Designing a minibinder against a CobB/CobQ-like glutamine amidotransferase domain

An exposed strand edge poses a double chemical problem: its backbone needs hydrogen-bond partners, while the oily side chains around it need cover from water. Our target, a CobB/CobQ-like glutamine amidotransferase domain-containing protein, offers such an edge, with helices on either side.

The target sequence, possibly just one domain of the protein, is: MLQVHQQPVQRQRSQDLRHGGAWQGQPVTHRHAPFLQSVREAALRGLPIYAECGGLMFLGRELVDAQGHAYAMAGLLPLRTSMEGARLQLGYRRVRALADGPVLAEGEEARGHEFHYSRLEMLEEAPAAYEVLDQPGRLEGFRVGSVWASYIHLHFGHSPGMARRMVAIASSRARGR

The starting minibinder, 63 residues long, is: MTKAEELTEMLREEEKGKEGDMLIIAEDEDGNAVILARGEVVELSKDLDKMIEEIEDYLKSIQ

The binder pairs its first strand with the target's edge, from Pro48 to Glu52. Its first helix lies against the target's Phe156, Ala163 and Met166, and its second against Trp23, His32 and Phe35. Every structure and outcome here is computed, and nothing has been measured. Each candidate is made by mutating the best design so far and is compared with it.

1. Problem: Suppose someone swaps in Ala26→Ile. Would that be an upgrade for binding? Solution: Yes, a predicted upgrade. In the binder's first strand, Ala26 touches only the target's Glu52, whereas isoleucine also reaches Tyr50. Its branched side chain suits a strand and probably buries more of the aromatic ring. The mutation is kept.

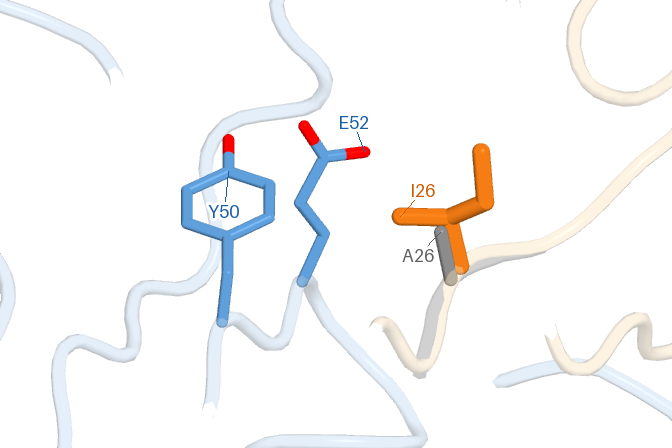
Ala26→Ile beside the target's Tyr50 and Glu52, with the old side chain gray, the new one orange and target residues blue. These views use one predicted model apiece and draw its polar contacts as dashes; only those that persist from model to model count as bonds in the text.

2. Problem: What happens to binding in the Glu6→Asp variant? Solution: It likely goes down. Glu6, in the binder's first helix, only grazes the target's Gly157, and the shorter aspartate makes no lasting contact. So small a loss hardly explains the result, although aspartate's poorer fit to helices may contribute. Glu6 stays.

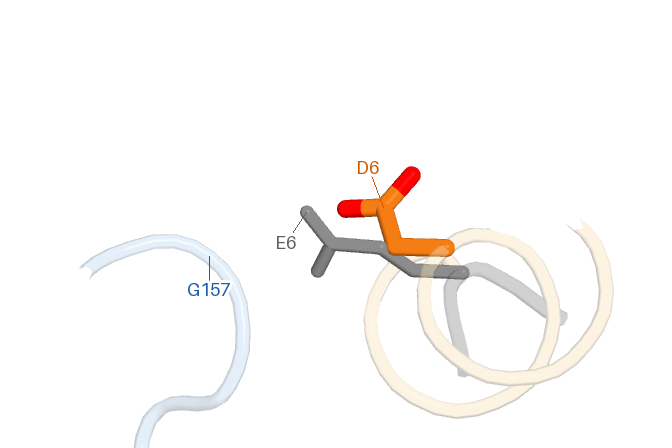
Glu6→Asp and the target's Gly157.

3. Problem: Judge the Glu27→Trp variant: does binding to the target drop? Solution: Yes, it is predicted to drop sharply. Glu27, in the binder's first strand, rests against the target's His153. With tryptophan, the binder cannot be placed with confidence, so there are no new contacts to read. The rigid double ring may simply be too large for this spot, and it is discarded.

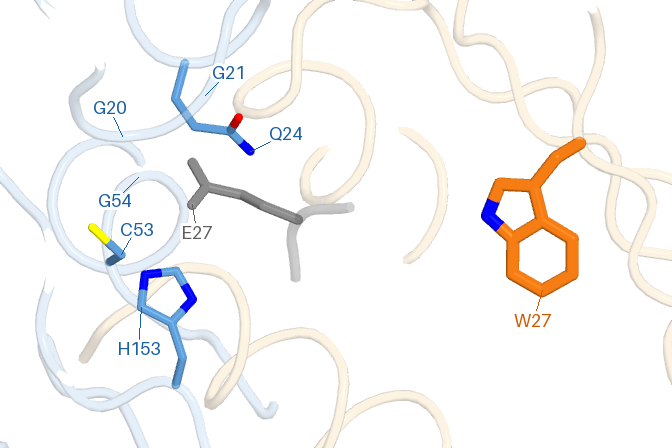
Glu27→Trp, with the variant laid onto the earlier design's pose near the target's Gln24, Cys53, Gly54 and His153.

4. Problem: Would the Leu11→Phe variant hurt the binder's grip on the target? Solution: Yes, modelled binding weakens. From the first helix, Leu11 nestles against the target's Ala163 and Met166. Phenylalanine keeps Met166 but trades Ala163 for Val167, while the binder's Met10 loses the target's Phe156 and its Glu14 loses Ala163. The ring seems to nudge the helix out of place, so leucine stays.

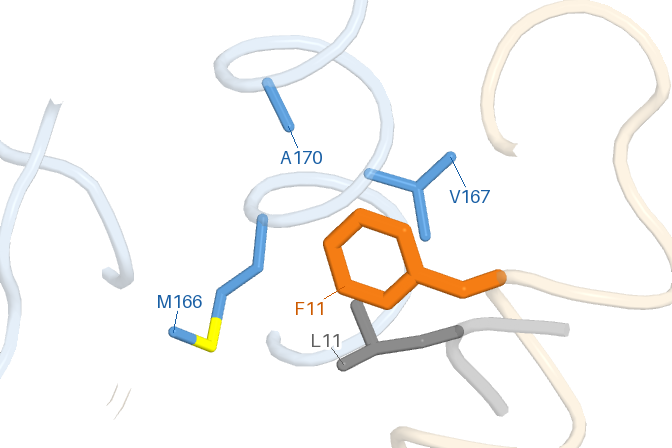
Leu11→Phe near the target's Met166, Val167 and Ala170, with the old binder laid onto the new pose.

5. Problem: Suppose Ile62→Asp is swapped in. Is that an upgrade? Solution: No, a predicted downgrade. Near the end of the binder's second helix, Ile62 leans on the target's Leu47. Aspartate gives that up and only brushes Arg177, forming no salt bridge. A carboxylate is probably poor cover for this oily surface, and the candidate is dropped.

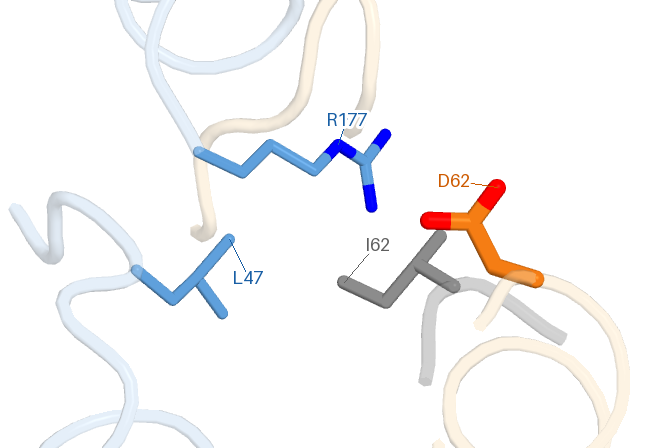
Ile62→Asp with the target's Leu47 and Arg177.

6. Problem: What happens to binding in the Leu11→Glu variant? Solution: It likely falls a long way. Leucine's contacts with the target's Ala163 and Met166 give way to a complex too uncertain to interpret. Burying a charge against these nonpolar residues should be costly. Taken with the phenylalanine result, this suggests that position 11 needs both oily character and the right shape. Leu11 remains.

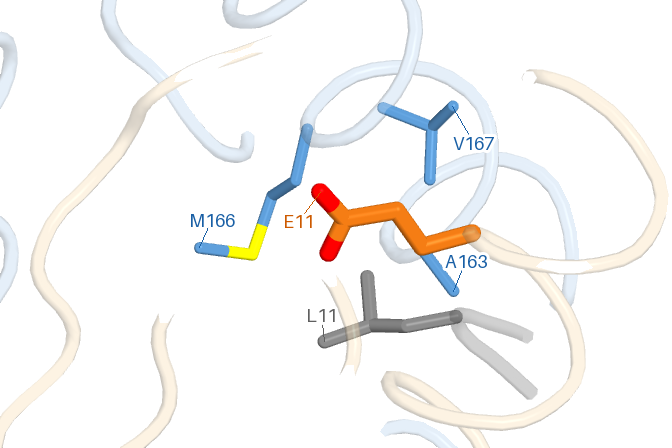
Leu11→Glu and the target's Ala163, Met166 and Val167.

7. Problem: Judge the variant combining Lys3→Glu, Glu15→Met and Asp30→Gly: does binding drop? Solution: No, it is predicted to climb. In the first helix, Lys3 forms a salt bridge with the target's Glu52 and a hydrogen bond to the Leu154 backbone. Glutamate instead touches His155 and bonds to the Phe156 backbone. Met15 meets the target's Val167 as Glu15 does, but with a more fitting nonpolar side chain. In the binder's loop, neither Asp30 nor Gly30 holds a steady target contact. The gain comes even though the binder's Glu14 loses its salt bridge to the target's Arg164. No single mutation can take the credit, and all three go forward.

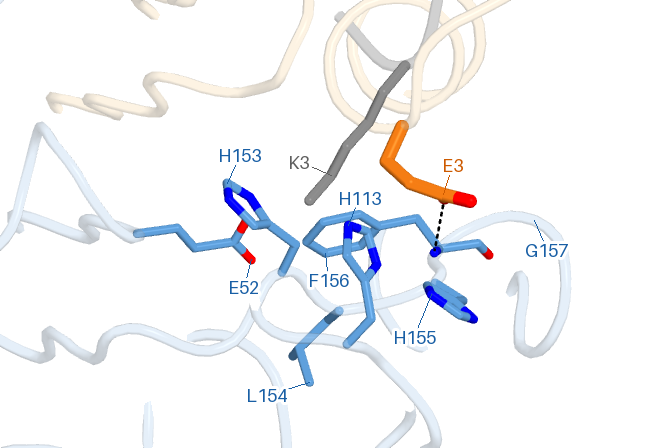
Lys3→Glu among the target's Glu52, Leu154, His155 and Phe156.

8. Problem: Would Leu59→Phe hurt the binder's grip? Solution: Yes, binding is expected to weaken. Leu59, in the second helix, sits on the target's Ser38 and Val39, and phenylalanine adds Ala42 and Leu47. However, the binder's Ile62 loses the target's Leu47 and its Ile26 loses Tyr50. The ring apparently wins its contacts at the expense of other residues, so leucine is retained.

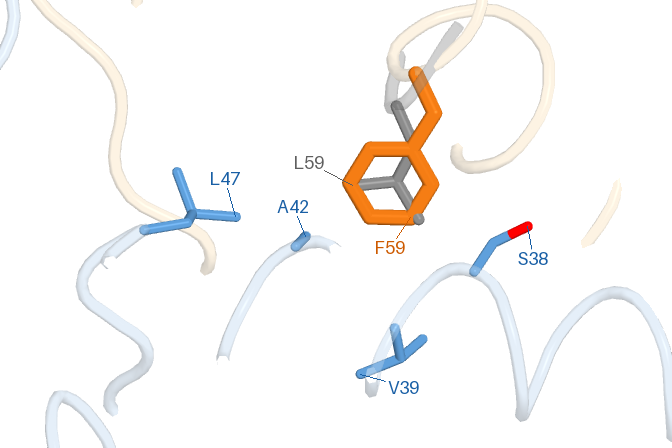
Leu59→Phe against the target's Ser38, Val39, Ala42 and Leu47.

9. Problem: Suppose someone swaps in Ile52→Ala. Would binding benefit? Solution: Yes, the prediction is an upgrade. In the second helix, Ile52 touches the target's His32 and Phe35, and alanine keeps only Phe35. Elsewhere, the binder's Leu23 reaches the target's Val39, and its Asn32 touches Trp23 and hydrogen-bonds to Gln24. A small, helix-friendly residue plausibly lets the surfaces settle together. Ala52 joins the best design so far.

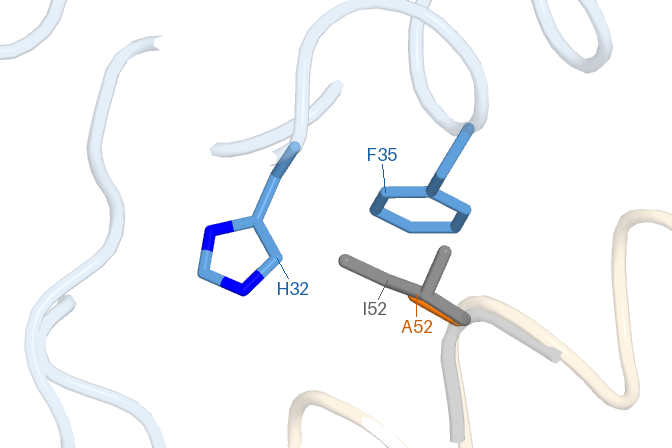
Ile52→Ala beside the target's His32 and Phe35.

10. Problem: What happens to binding with Leu7→Val? Solution: It likely goes down. Leu7, in the first helix, spans the target's Phe156, Ala163 and Met166, but valine reaches only Phe156. The binder's Glu3 and Asn32 also lose hydrogen bonds to the target. Valine is probably too short to fill this hollow, and it is less comfortable in a helix. Leu7 stays.

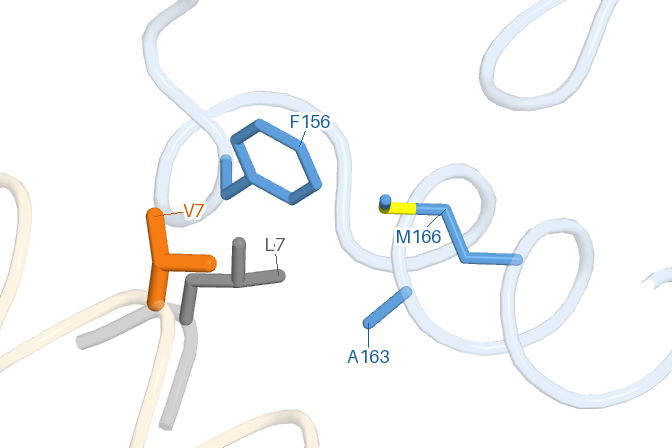
Leu7→Val with the target's Phe156, Ala163 and Met166.

11. Problem: Judge the variant with Glu6→Lys, Met51→Phe and Ala52→Ile: does binding drop? Solution: Yes, computed binding drops. Lys6 only skims the target's Gly157, on which Glu6 now rests. In the second helix, flexible Met51 touches the target's Trp23, Phe35 and Phe58, while the stiffer phenylalanine misses Phe35. Ile52 regains the target's His32, but the binder's first strand loses side-chain contacts with Trp23, Val39 and Tyr50. Crowding is plausible, given the earlier gain with Ala52, though this candidate cannot apportion blame. None of the three is kept.

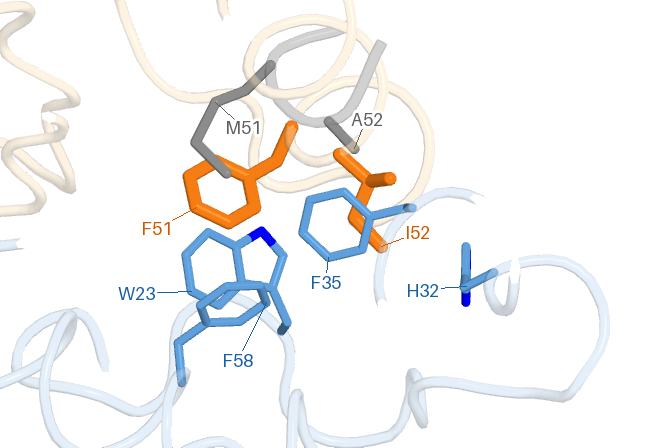
Met51→Phe and Ala52→Ile near the target's Trp23, His32, Phe35 and Phe58.

12. Problem: Would Gln63→Glu hurt the binder's grip? Solution: No, predicted binding holds steady. The binder's terminal Gln63 just brushes the target's Arg45, and glutamate lies near the like-charged Glu41. A mobile, water-exposed chain end can probably tolerate that repulsion. With nothing gained, Gln63 stays.

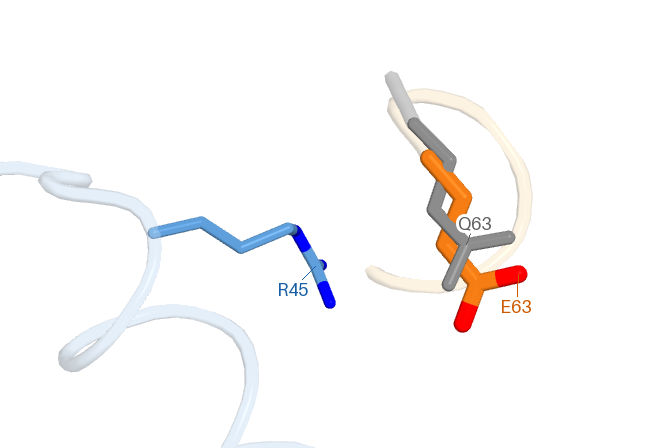
Gln63→Glu and the target's Arg45.

13. Problem: Suppose Glu6→Lys is swapped in alone. Is that an upgrade? Solution: No, the prediction is more of a wash. Contact with the target's Gly157 becomes glancing, and the binder's Met10 slips off Ala163. Charge seems unimportant here, since lysine shares the length and helical preference that aspartate lacks. This also points toward positions 51 and 52 as the trouble in candidate 11. Glu6 remains.

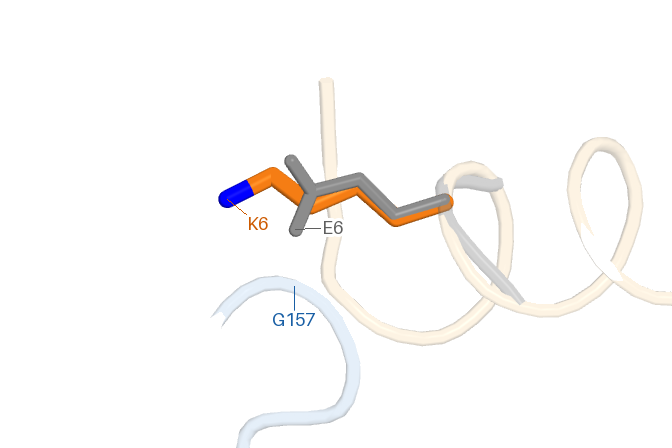
Glu6→Lys and the target's Gly157.

14. Problem: What happens to binding in the Leu23→Phe variant? Solution: It likely goes down. In the first strand, both residues touch the target's Val39 and Ile49 and form backbone hydrogen bonds with Pro48 and Tyr50. Farther away, the binder's Glu3 loses its bond to the target's Phe156 backbone and its Asn32 loses Gln24. The local contacts do not explain the decline, though extra bulk may shift the binder. Leucine stays.

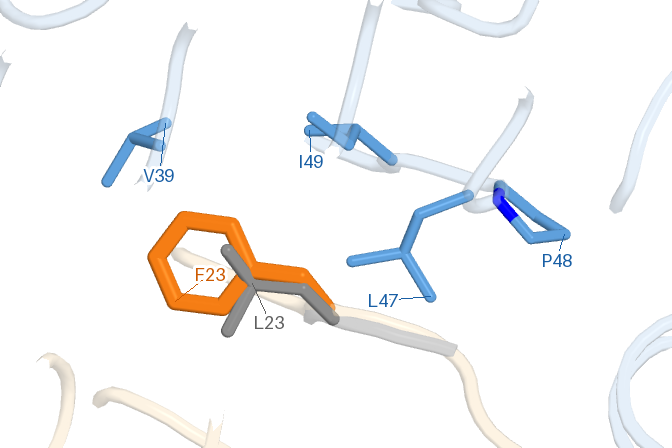
Leu23→Phe beside the target's Val39, Leu47, Pro48 and Ile49.

15. Problem: Judge the Gly31→Glu variant: does binding drop? Solution: No, it climbs in the prediction. At the start of the binder's second strand, Gly31 grazes the target's Gln24, and glutamate merely grazes Ala22. The binder's Leu11 gains the target's Met166 and its Asp21 gains Ala174 and Arg177, while its Glu3 and Leu7 lose contacts. These trades offer no clear explanation, but replacing a flexible glycine may steady the strand. Glu31 is carried forward.

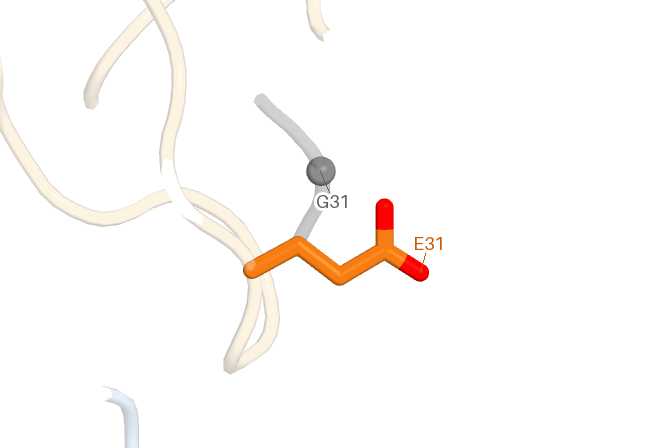
Gly31→Glu, with the old binder laid onto the new pose and no target residue close enough to draw.

16. Problem: Would Gly20→Ile, Glu27→Tyr and Ile62→Trp together hurt the binder's grip? Solution: Yes, modelled binding weakens. In a binder loop, Ile20 presses on the target's Val167, Ala170 and Ser171, where glycine makes only faint contact. Tyr27 exchanges the target's His153 for Cys53. Trp62 leaves Arg177, isoleucine's current partner, for Arg45, Gly46 and Leu47. Meanwhile the binder's Glu3 approaches the target's like-charged Glu52, and its Leu11 and Asp21 lose contacts. The added bulk may displace the binder, but no one mutation can be singled out. All are discarded.

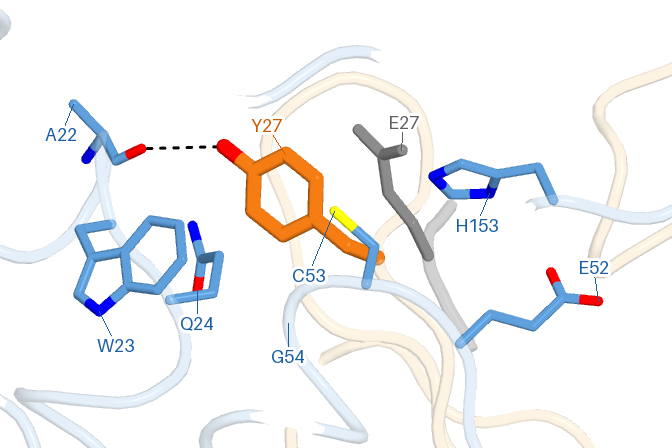
Glu27→Tyr among the target's Trp23, Glu52, Cys53, Gly54 and His153.

17. Problem: Suppose someone swaps in Gly30→Ala. Would that be an upgrade? Solution: No, a large predicted downgrade. In the best design so far, the binder's Gly30 forms backbone hydrogen bonds with the target's Ala22 and Gln24. Alanine makes no stable contact, and the binder's Leu23 loses the target's Val39 and Leu47. Glycine probably permits a bend or close approach that even a methyl group obstructs, which would fit the original aspartate's lack of contact too. Gly30 stays.

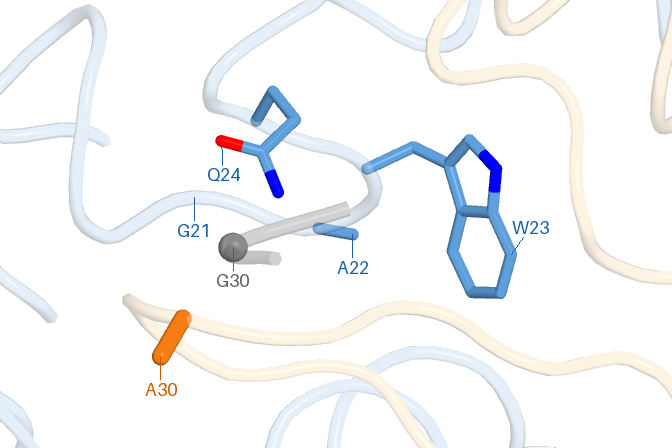
Gly30→Ala near the target's Gly21, Ala22, Trp23 and Gln24.

18. Problem: What happens to binding with Gln63→Glu, now that Glu31 is present? Solution: It likely stays put. Both terminal side chains only skim the target's Arg45, so the added charge finds no firm partner. The binder's Asp21 loses its packing against the target's Ala174 and Arg177 at no evident cost, suggesting that those contacts are dispensable. The mutation is not adopted.

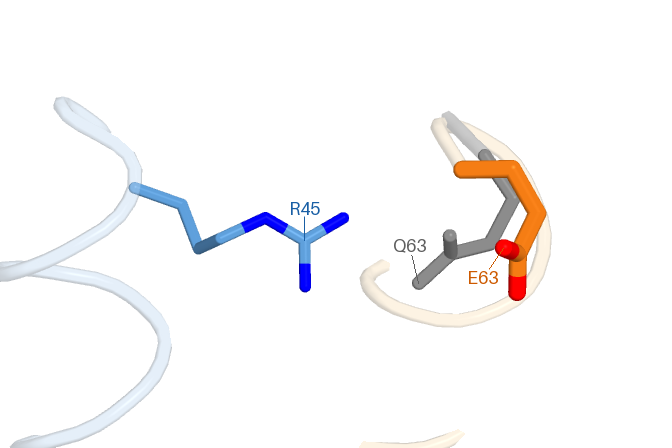
Gln63→Glu next to the target's Arg45.

19. Problem: Judge the variant with Glu14→Asp, Asn32→Ile and Ile62→Val: does binding drop? Solution: No, it is predicted to hold steady. In the first helix, Asp14 still touches the target's Arg164 and Val167 but lacks the salt bridge to Arg164 that Glu14 has regained. In the second strand, Ile32 keeps asparagine's contact with the target's Phe58 and adds Trp23 and Gly54. Val62 leaves the target's Arg177 and brushes Arg45. The binder's Gly30 also loses its bond to the target's Ala22. Gains and losses may cancel, and none of these mutations is kept.

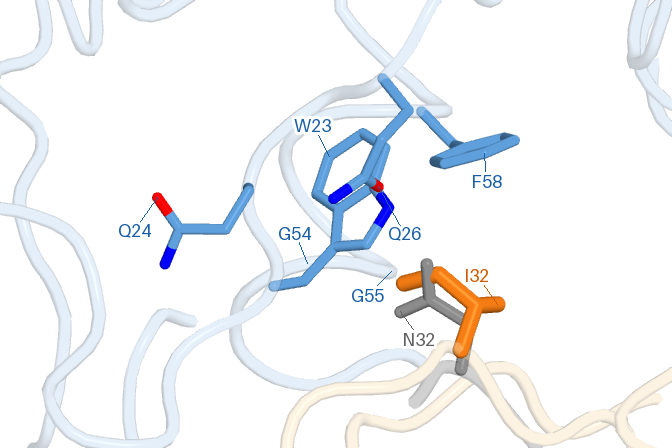
Asn32→Ile near the target's Trp23, Gly54, Gly55 and Phe58.

The overall best is candidate 15, which carries Lys3→Glu, Glu15→Met, Ala26→Ile, Asp30→Gly, Gly31→Glu and Ile52→Ala. It is predicted to bind far better than the starting design, with a confidently modelled interface.

Its sequence is: MTEAEELTEMLREEMKGKEGDMLIIIEDEGENAVILARGEVVELSKDLDKMAEEIEDYLKSIQ

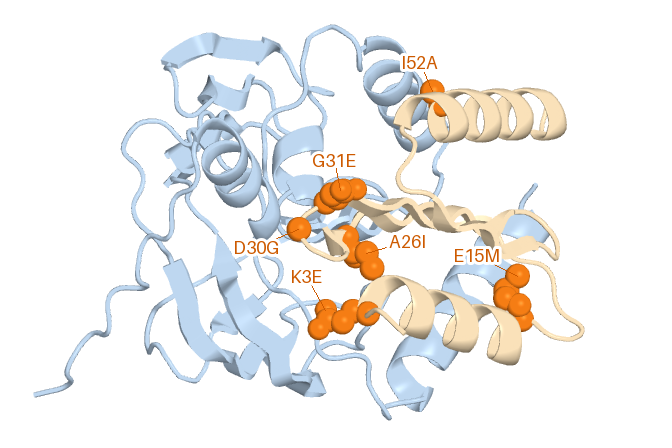
The whole final complex, with the target pale blue, the binder pale orange and side chains that differ from the start as orange spheres.

What, then, does this target want? The predictions favor a paired strand flanked by closely fitted nonpolar side chains. The binder's Leu23 and Ile25 hydrogen-bond through their backbones to the target's Pro48, Tyr50 and Glu52. Along that strand, the binder's Met22 and Ile24 cover the target's Met166, and isoleucine does better than alanine at position 26, beside the target's Tyr50.

In the binder's first helix, the predictions favor leucine at positions 7 and 11, which join Met10 and Met15 over the target's Phe156, Ala163, Met166 and Val167. In the second helix, they favor a small alanine at 52, against the target's Phe35, and leucine at 59. Glycine is preferred at binder position 30, where the backbone meets the target's Ala22 and Gln24, while glutamate does better than glycine at 31. Charge seems to matter little at binder positions 6 and 63.

The predictions argue most strongly against a charge at binder position 11, tryptophan at 27 and even a small side chain at 30. They also disfavor aspartate at 6 or 62, valine at 7, and phenylalanine in place of leucine at 11, 23 or 59. On this surface, they favor side chains that fill the available space without displacing their neighbors.